# Designing a minibinder for a Mesorhizobium DUF3168 domain-containing protein

Target sequence: MAAPERELVGVATAFLRSCAPLTALVGTSIFFRPQPTLTPPYVSVDDAYTTRVDAQCISGVLVTLNVHVWTDDSHPLPNGGGALQDARAIAFEVSNALHHAALTLPTSTLVTIAHKGTRVFYDTDGTTGHGVVSFEAIVNF

Starting binder: RSLEEALEIFEQNLRLLIYMAERDEEEYERYADYGPDYYQGRNPEERLRDIMEQAPNILEYALRQLN

Predicted structure:
């Protein structure tokens, strides 16, 4: 049995790749922990981290999942508004896709996944847009 | 699972859902001074509506655990 958070990360990544509003913006550039040399725009699903939460009748984890959005001024979206606006647009579609998504995991059960919040800012180079779309999930197994 | 066990599954997952909403408030306080262009979190009404939207699914999950 794979770890529950690994199941969630895998299914969530595949699900994002299937979401038309998101792929209309970034195509197939949705990866789990890609090498940092990719050319924006792209979406990077980070490693999840967990807190084990057990009770008498449940084995569970509270999973934190961050999805990163990378854009830059040199590679604008079609009809885009610059790196920051492009990152906001992509981040919005990521949040819509995963918030309360009904995902089927291979061996564990996704009880809920919820969008926590989104941060969007320029990186220190002033030209690269960076979005962090944060989620929290309850997984029972 | 017995009724008692199913109710425990419901109660514990609901408690976690409520805990997640409480943590959203803490995250908002952490980033509030950065302004809305930087951070978009969930306001109290949205957090309560999230619970309203998911609690029935948690109950249905518990129901599926009955014998």
């Amino acid at each position: 049995m794979a770890a529950p958070e690994r199941e969630l990360v895998g299914v969530a990544t595949a699900f994002l790749r299937s979401c038309a509003p998101l792929t209309a913006l970034v195509g197939t550039s949705i990866f789990f922990r890609p090498q940092p040399t990719l050319t924006p725009p792209y979406v990077s699903v980070d490693d999840a981290y967990t807190t084990r939460v057990d009770a008498q009748c449940i084995s569970g984890v509270l999973v934190t999942l961050n999805v990163h959005v990378w854009t830059d001024d040199s590679h604008p979206l079609p009809n885009g508004g610059g790196a920051l606006q492009d990152a906001r647009a992509i981040a919005f579609e990521v949040s819509n896709a995963l918030h309360h998504a009904a995902l089927t995991l291979p061996t564990s059960t996704l009880v809920t996944i919820a969008h926590k919040g989104t941060r969007v800012f320029y990186d220190t180079d002033g030209t690269t847009g960076h979005g962090v779309v944060s989620f929290e999930a309850i997984v029972n197994f | 699972r017995s009724l008692e066990e199913a109710l425990e599954i419901f109660e514990q997952n609901l408690r976690l859902l409520i805990y997640m909403a409480e943590r959203d408030e803490e995250e908002y306080e952490r980033y509030a001074d950065y302004g809305p262009d930087y951070y978009q979190g969930r306001n109290p009404e949205e957090r309560l509506r999230d619970i309203m939207e998911q609690a029935p699914n948690i109950l249905e999950y518990a129901l599926r655990q009955l014998n």

All structures here are computer models, and every binding outcome is a prediction drawn from them rather than a measurement.

## 1. Y31D

Problem: Binder Y31, in helix 1, rests against target R119. Is Y31D predicted to bind more tightly or more loosely than the reference, the best design so far?

Solution: More loosely, so the starting binder remains the reference. D31 makes no lasting contact. Despite its complementary charge, aspartate is probably too short to reach the arginine.

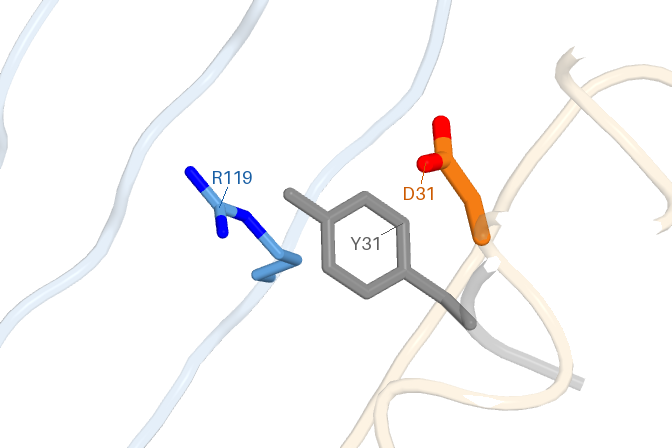
Y31D near target R119, with the old side chain gray, the new one orange and target residues blue. Here and below, any dashes link polar atoms that lie close in one sampled model; some don't hold up in repeat predictions, and the text doesn't count them.

## 2. R23N+Y38K

Problem: Binder R23, in helix 1, forms a salt bridge with target E136, close to the positive K116. Loop residue Y38 lies against target R119 and F121 and shares a backbone hydrogen bond with V120. Should R23N+Y38K be avoided?

Solution: Yes, predicted binding drops sharply. N23 only grazes the target, and K38 keeps just the backbone bond. The lost salt bridge or aromatic packing could be responsible.

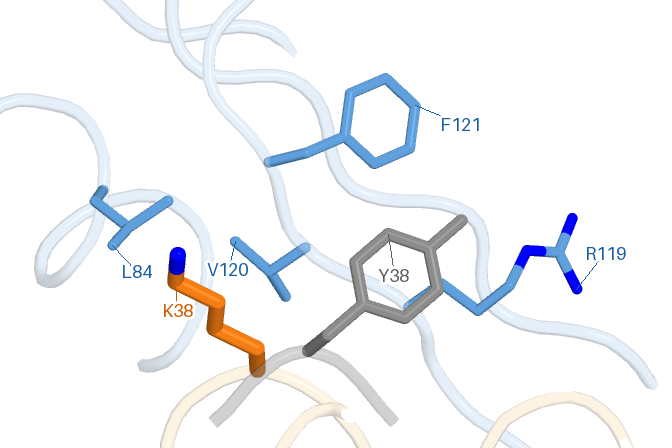
Y38K with target L84, R119, V120 and F121.

## 3. L16I+Y38V+E53Y

Problem: Binder L16, in helix 1, contacts target V53 and I138. Y38 lies against target R119 and F121, and E53, in helix 2, hydrogen-bonds to target H100. Does L16I+Y38V+E53Y damage the interface?

Solution: No, it is predicted to benefit binding and becomes the reference. I16 adds target G60, V61 and L62 to its neighbors, Y53 leans on H100, and V38 disengages. Fuller hydrophobic packing may explain the gain, though this variant cannot apportion credit.

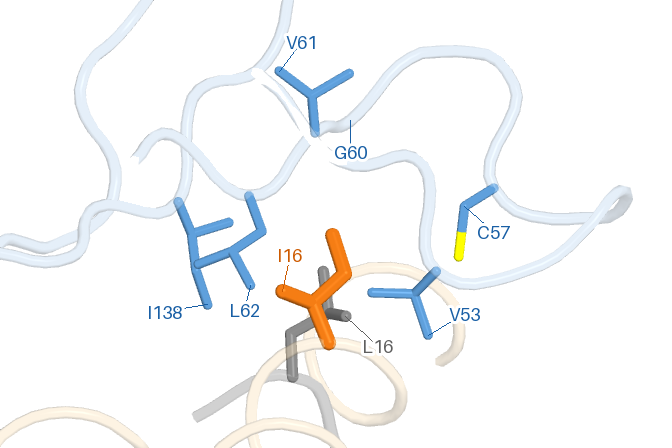
L16I with target V53, C57, G60, V61, L62 and I138.

## 4. R15Q+L17F+I58V

Problem: In binder helix 1, R15 forms a salt bridge with target D54 and contacts Q56 and C57, while L17 grazes target I138. I58, in helix 2, sits against that same isoleucine. If the reference acquires R15Q+L17F+I58V, which way does predicted binding move?

Solution: Steeply downward. F17 gains contact with I138, but Q15 loses the salt bridge and the shorter V58 hardly reaches the target. These losses plausibly outweigh the added ring.

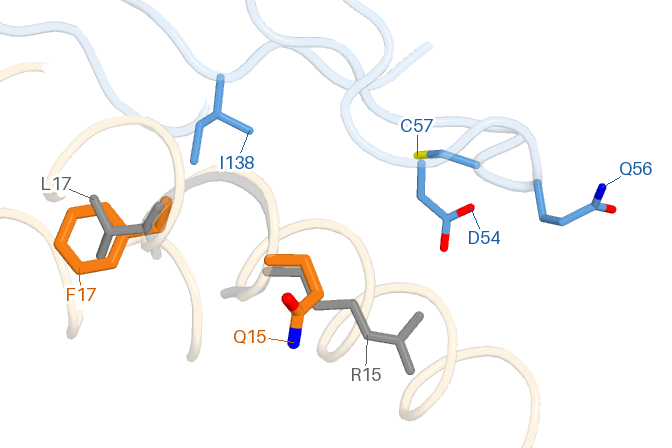
R15Q and L17F with target D54, Q56, C57 and I138.

## 5. I16L

Problem: Binder I16 nestles among target V53, G60, V61, L62 and I138. Is the reversion I16L expected to tighten or loosen binding?

Solution: Loosen it considerably, so I16 stays. Leucine reaches only V53 and I138, and the binder settles differently. Since the residues are isomers, shape probably matters: isoleucine branches nearer the backbone and seems to fit this patch better.

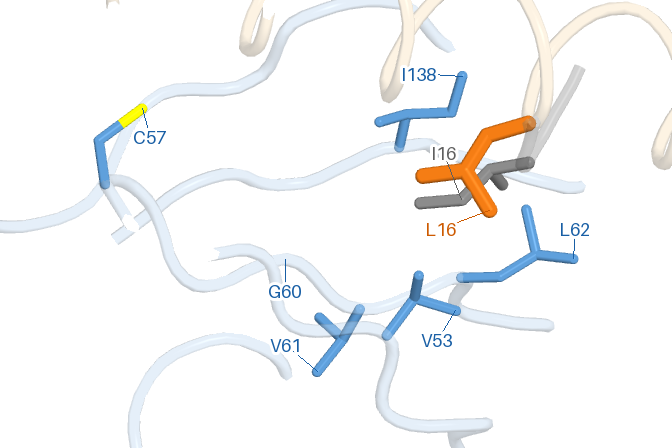
I16L with target V53, C57, G60, V61, L62 and I138.

## 6. R42K

Problem: Binder R42, in the loop, brushes target H99, H115 and K116. Should R42K be avoided?

Solution: No, it boosts predicted binding and joins the reference. K42 hydrogen-bonds to the backbone of H115 and lies along K116. The charge is unchanged, so lysine's compact tip may simply fit the strand edge better.

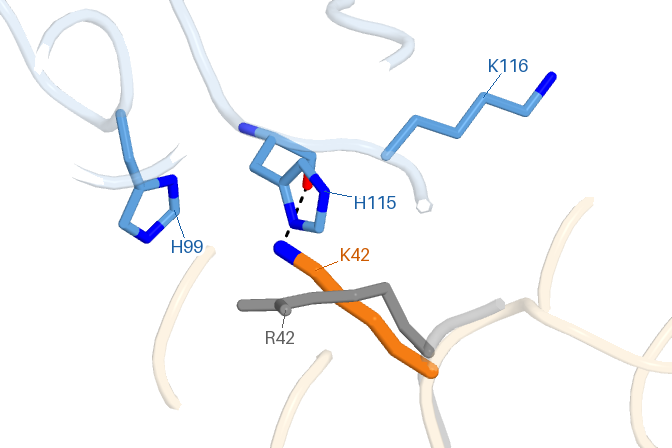
R42K with target H99, H115 and K116.

## 7. P44E+Q54M

Problem: In binder helix 2, P44 has no lasting target contact, and Q54 rests on target T112. Does P44E+Q54M harm the interface?

Solution: Yes, modeled binding suffers. M54 covers both T112 and A114, while E44 stays clear of the target. The new contacts do not explain the decline; removing proline might unsettle the start of the helix.

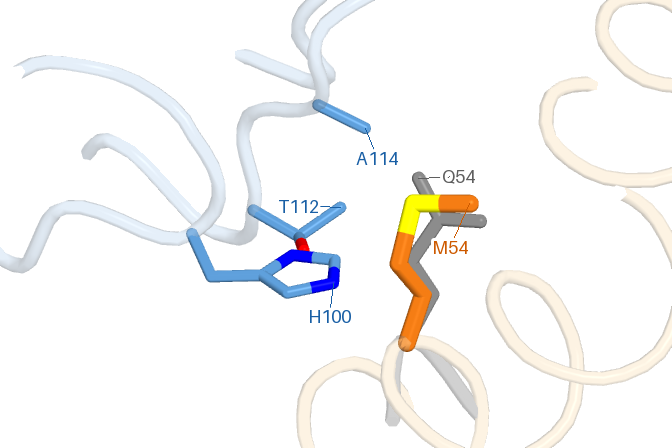
Q54M with target H100, T112 and A114.

## 8. R23Y+Y61F

Problem: Binder R23 pairs with target E136, and Y61, in helix 2, lies across target T109, V111 and N140. Suppose the reference acquires R23Y+Y61F: where does predicted binding go?

Solution: Far downward, and the complex cannot be modeled reliably. Losing either the charge at 23 or the hydroxyl at 61 could matter.

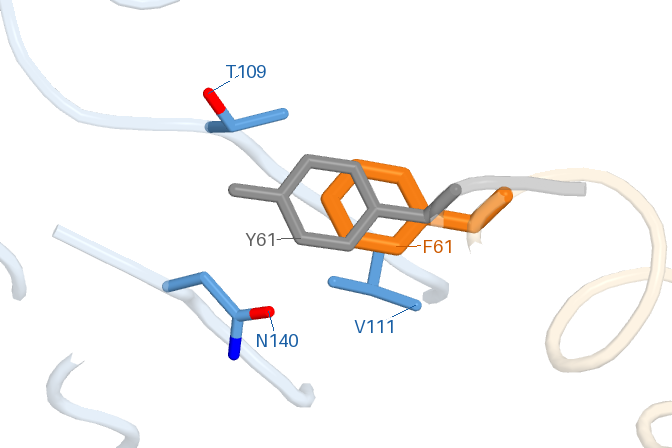
Y61F with target T109, V111 and N140.

## 9. E29Y+L48F+Q54M

Problem: Binder E29 (helix 1) and L48 (helix 2) have no persistent target contacts, while Q54 touches target T112. Should we predict tighter or looser binding for E29Y+L48F+Q54M?

Solution: Much looser, with no trustworthy placement of the binder. The new rings might disturb its own fold, but there are no contacts to confirm this.

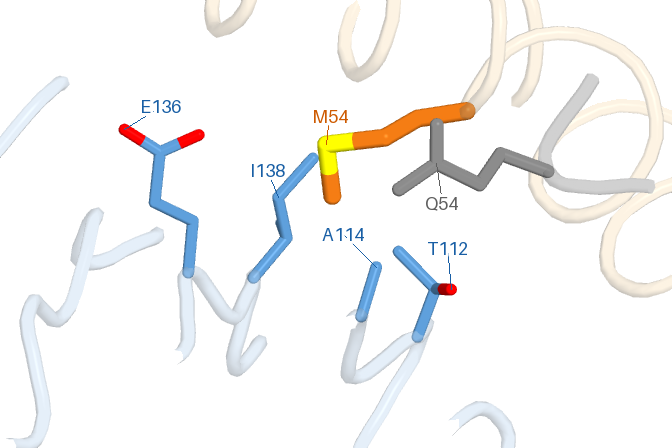
Q54M with target T112, A114, E136 and I138.

## 10. G35D

Problem: Binder G35 sits in the loop without engaging the target. Is G35D a substitution to avoid?

Solution: Yes, predicted binding drops. D35 does not engage either, and binder Q40 loses contact with target R119. Glycine may permit a loop shape that aspartate disfavors.

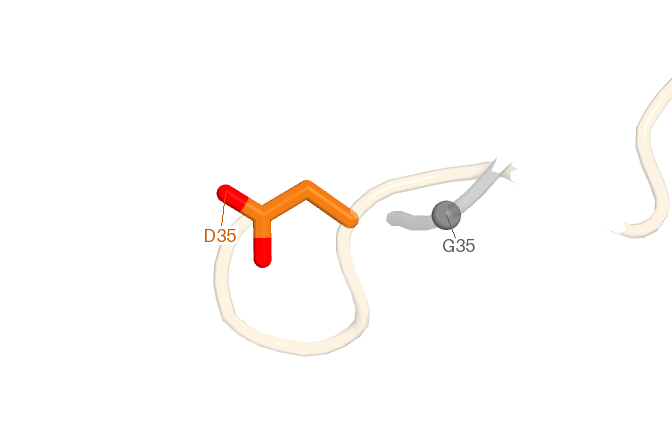
G35D, with the old binder laid onto the new pose and no target residue close enough to draw.

## 11. R23K

Problem: Binder R23 bridges to target E136 beside the like-charged K116. Does R23K damage the interface?

Solution: Yes, binding is expected to suffer. K23 keeps the salt bridge, so that contact does not explain the loss. Arginine's longer reach and broader tip may suit E136 better.

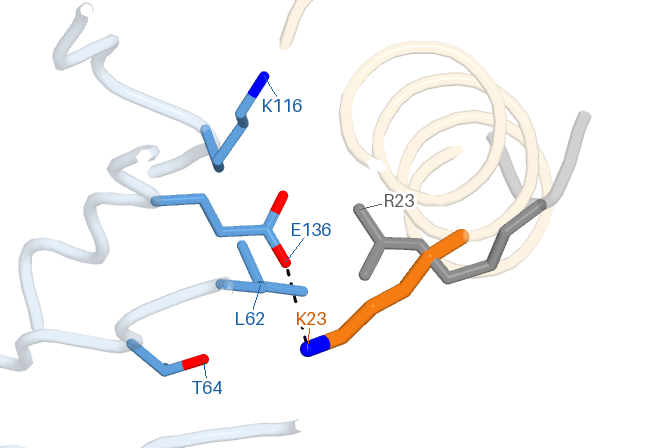
R23K with target L62, T64, K116 and E136.

## 12. Y19F+M20K+G41Y

Problem: In binder helix 1, Y19 covers target V53 and L62, and M20 contacts target L62, E136 and I138. Loop residue G41 skims target K116. Which way would Y19F+M20K+G41Y move predicted binding?

Solution: Sharply downward, leaving no dependable model of the complex. Placing lysine's charge against L62 and I138 is a plausible cause, although the other substitutions may contribute.

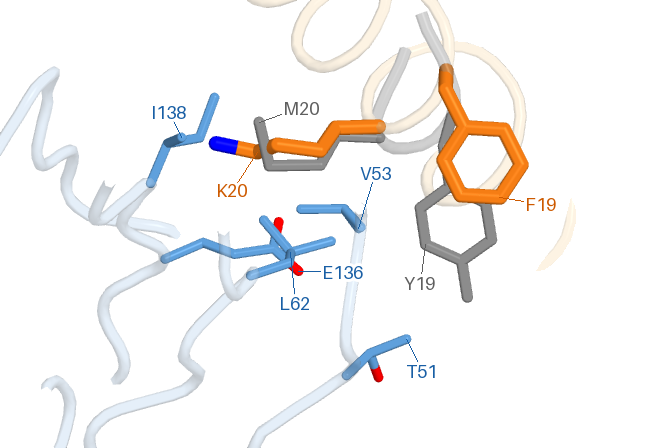
M20K and Y19F with target T51, V53, L62, E136 and I138.

## 13. R15Q+R23Y+I58V

Problem: In this reference, binder R15 only brushes target V53 and D54. Binder R23 pairs with target E136, and I58 contacts target I138. Does R15Q+R23Y+I58V bind more tightly or more loosely in the model?

Solution: Far more loosely. Y23 loses hold of the target, while Q15 and V58 merely graze it. The missing salt bridge and reduced packing probably both hurt.

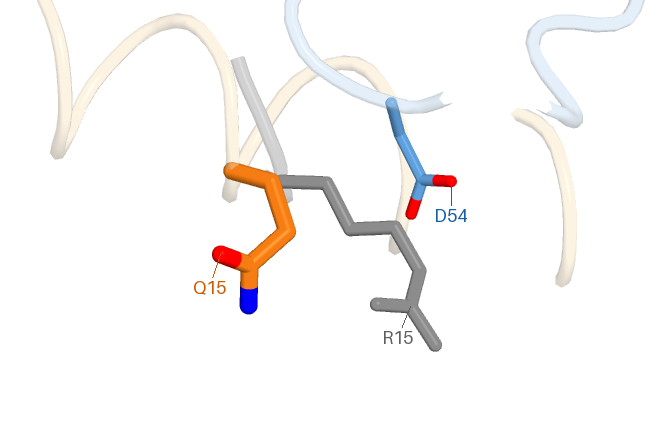
R15Q with target D54.

## 14. L17V+Y61L

Problem: Binder L17 skims target I138, and Y61 spans target T109, V111 and N140. Should L17V+Y61L be avoided?

Solution: Yes, predicted binding falls steeply. V17 still skims I138, but L61 loses N140 and the binder repositions. Leucine may be too small for the surface tyrosine covers, and valine may also weaken helix 1.

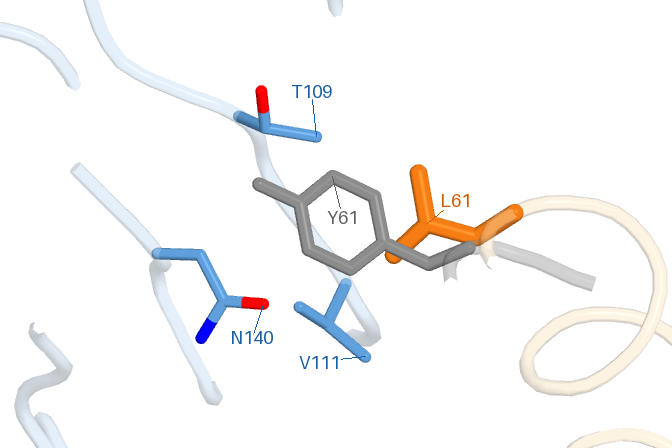
Y61L with target T109, V111 and N140.

## 15. N13L+R23I+Q40A

Problem: Binder N13, in helix 1, touches target I138 and hydrogen-bonds to N140. R23 pairs with target E136, and loop residue Q40 rests against target R119. Does N13L+R23I+Q40A impair the interface?

Solution: Yes, predicted binding suffers badly, and the binder's placement is uncertain. The nonpolar replacements can form neither the hydrogen bond nor the salt bridge, which likely contributes.

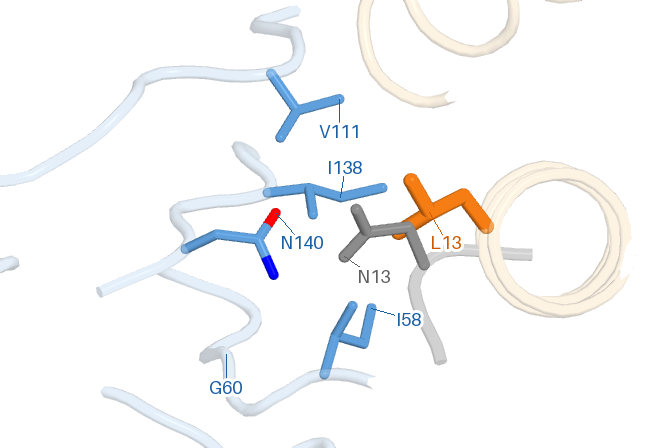
N13L with target I58, G60, V111, I138 and N140.

## 16. Q40E+K42Y+D50L

Problem: Binder Q40 touches target R119, and K42 bonds to the backbone of target H115. D50, in helix 2, brushes target H99, H100, A114 and H115. With Q40E+K42Y+D50L, which direction does predicted binding take?

Solution: Downward. E40 trades R119 for a backbone bond with target T118, Y42 keeps the H115 bond and adds side-chain contacts there, and L50 meets A114. These reasonable-looking contacts leave the decline unexplained.

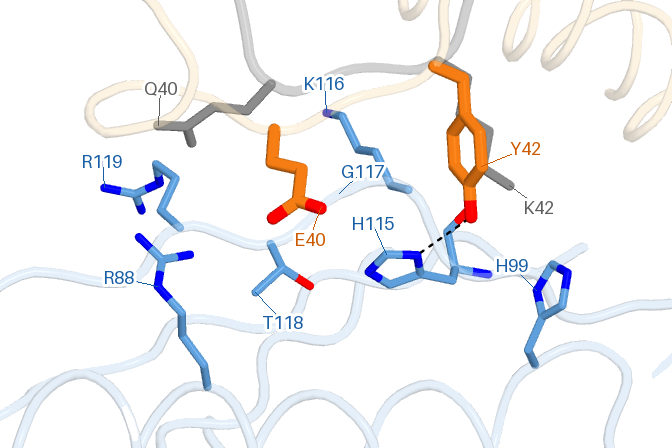
K42Y and Q40E with target R88, H99, H115, K116, G117, T118 and R119.

## 17. I9F+Q40K+Y53W

Problem: Binder I9, in helix 1, grazes target N140, Q40 touches target R119, and Y53 leans on target H100. Is I9F+Q40K+Y53W predicted to bind more tightly or more loosely?

Solution: Much more loosely, with no reliable bound arrangement. The larger rings may crowd the interface, or K40 may repel R119.

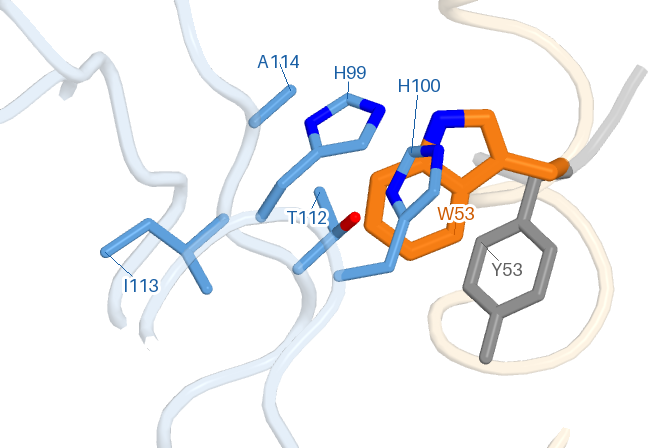
Y53W, with the variant laid onto the earlier design's pose, beside target H99, H100, T112, I113 and A114.

## 18. R15Y+I58M

Problem: Binder R15 lightly touches target V53 and D54, and I58 sits against target I138. Should R15Y+I58M be avoided?

Solution: Yes, predicted binding drops greatly. Y15 lies against V53 and D54, but M58 only skims I138, and binder I16 loses target L62. Looser hydrophobic packing or the lost charge near D54 may be responsible.

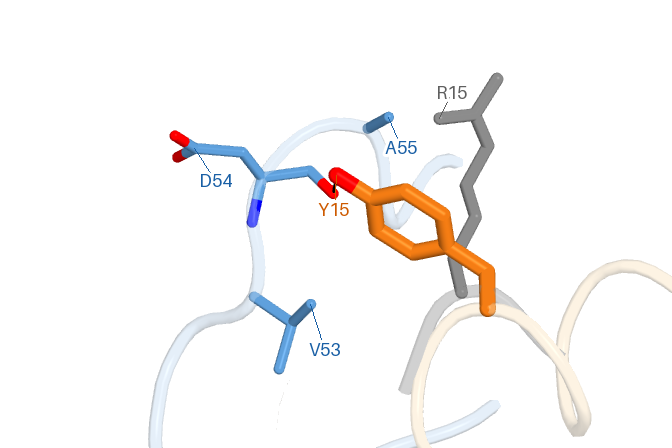
R15Y with target V53, D54 and A55.

## 19. Q54M+N57R

Problem: In binder helix 2, Q54 rests on target T112, and N57 brushes target V111 and T112. Does Q54M+N57R damage the interface?

Solution: No, it is predicted to benefit binding and becomes the reference. M54 spreads across T112 and A114, a surface suited to its nonpolar chain. R57 remains peripheral but may stabilize the helix. Neither earns sole credit, especially as Q54M also appears in variants 7 and 9, which lose ground.

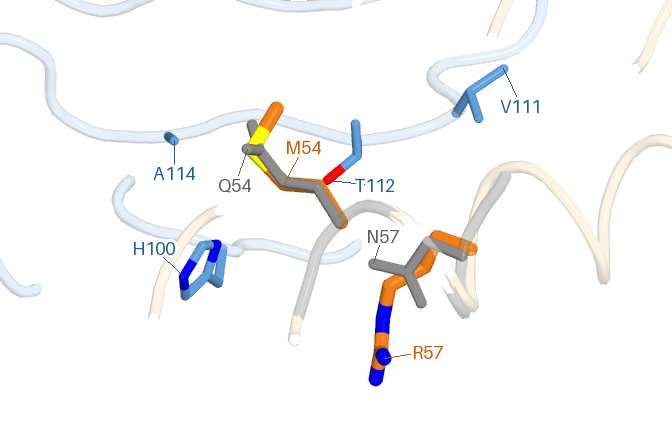
Q54M and N57R with target H100, V111, T112 and A114.

## What this target wants from a binder

The best design carries L16I+Y38V+R42K+E53Y+Q54M+N57R. It is predicted to bind far better than the start, and its interface is modeled with confidence.

Final binder: RSLEEALEIFEQNLRILIYMAERDEEEYERYADYGPDVYQGKNPEERLRDIMYMAPRILEYALRQLN

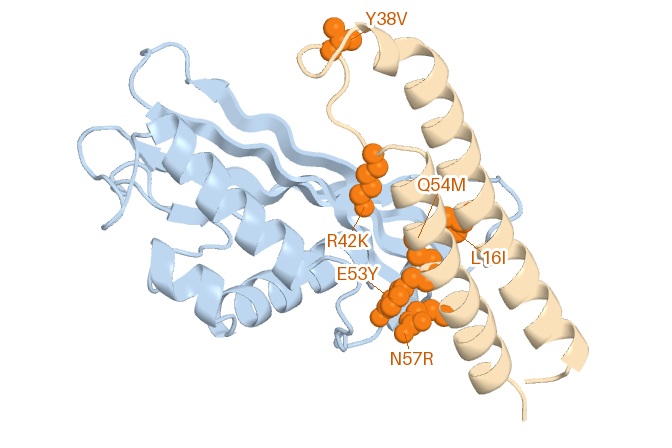
The final complex, with the target pale blue, the binder pale orange and side chains that differ from the start as orange spheres.

The predictions favor close hydrophobic packing over target V53, L62 and I138, supplied by binder I16, Y19, M20 and I58. Shape matters here, most clearly in the preference for isoleucine over leucine at 16. Along helix 2, the best model places Y53 on target H100, M54 on T112 and A114, and Y61 across T109, V111 and N140.

Around this core, the predictions favor specific polar partners: arginine rather than lysine at 23 for target E136, and lysine rather than arginine at 42 for the target's H115 backbone. In the final model, binder N13 also hydrogen-bonds to target N140, R15 pairs with target D54, and D24 and E27 pair with target K116.

The models argue against replacing binder R23 or putting aspartate at 31 or 35. Changes at binder positions 13, 15, 19, 20, 40, 58 and 61 also fare poorly, though only in combinations, so their individual costs remain uncertain.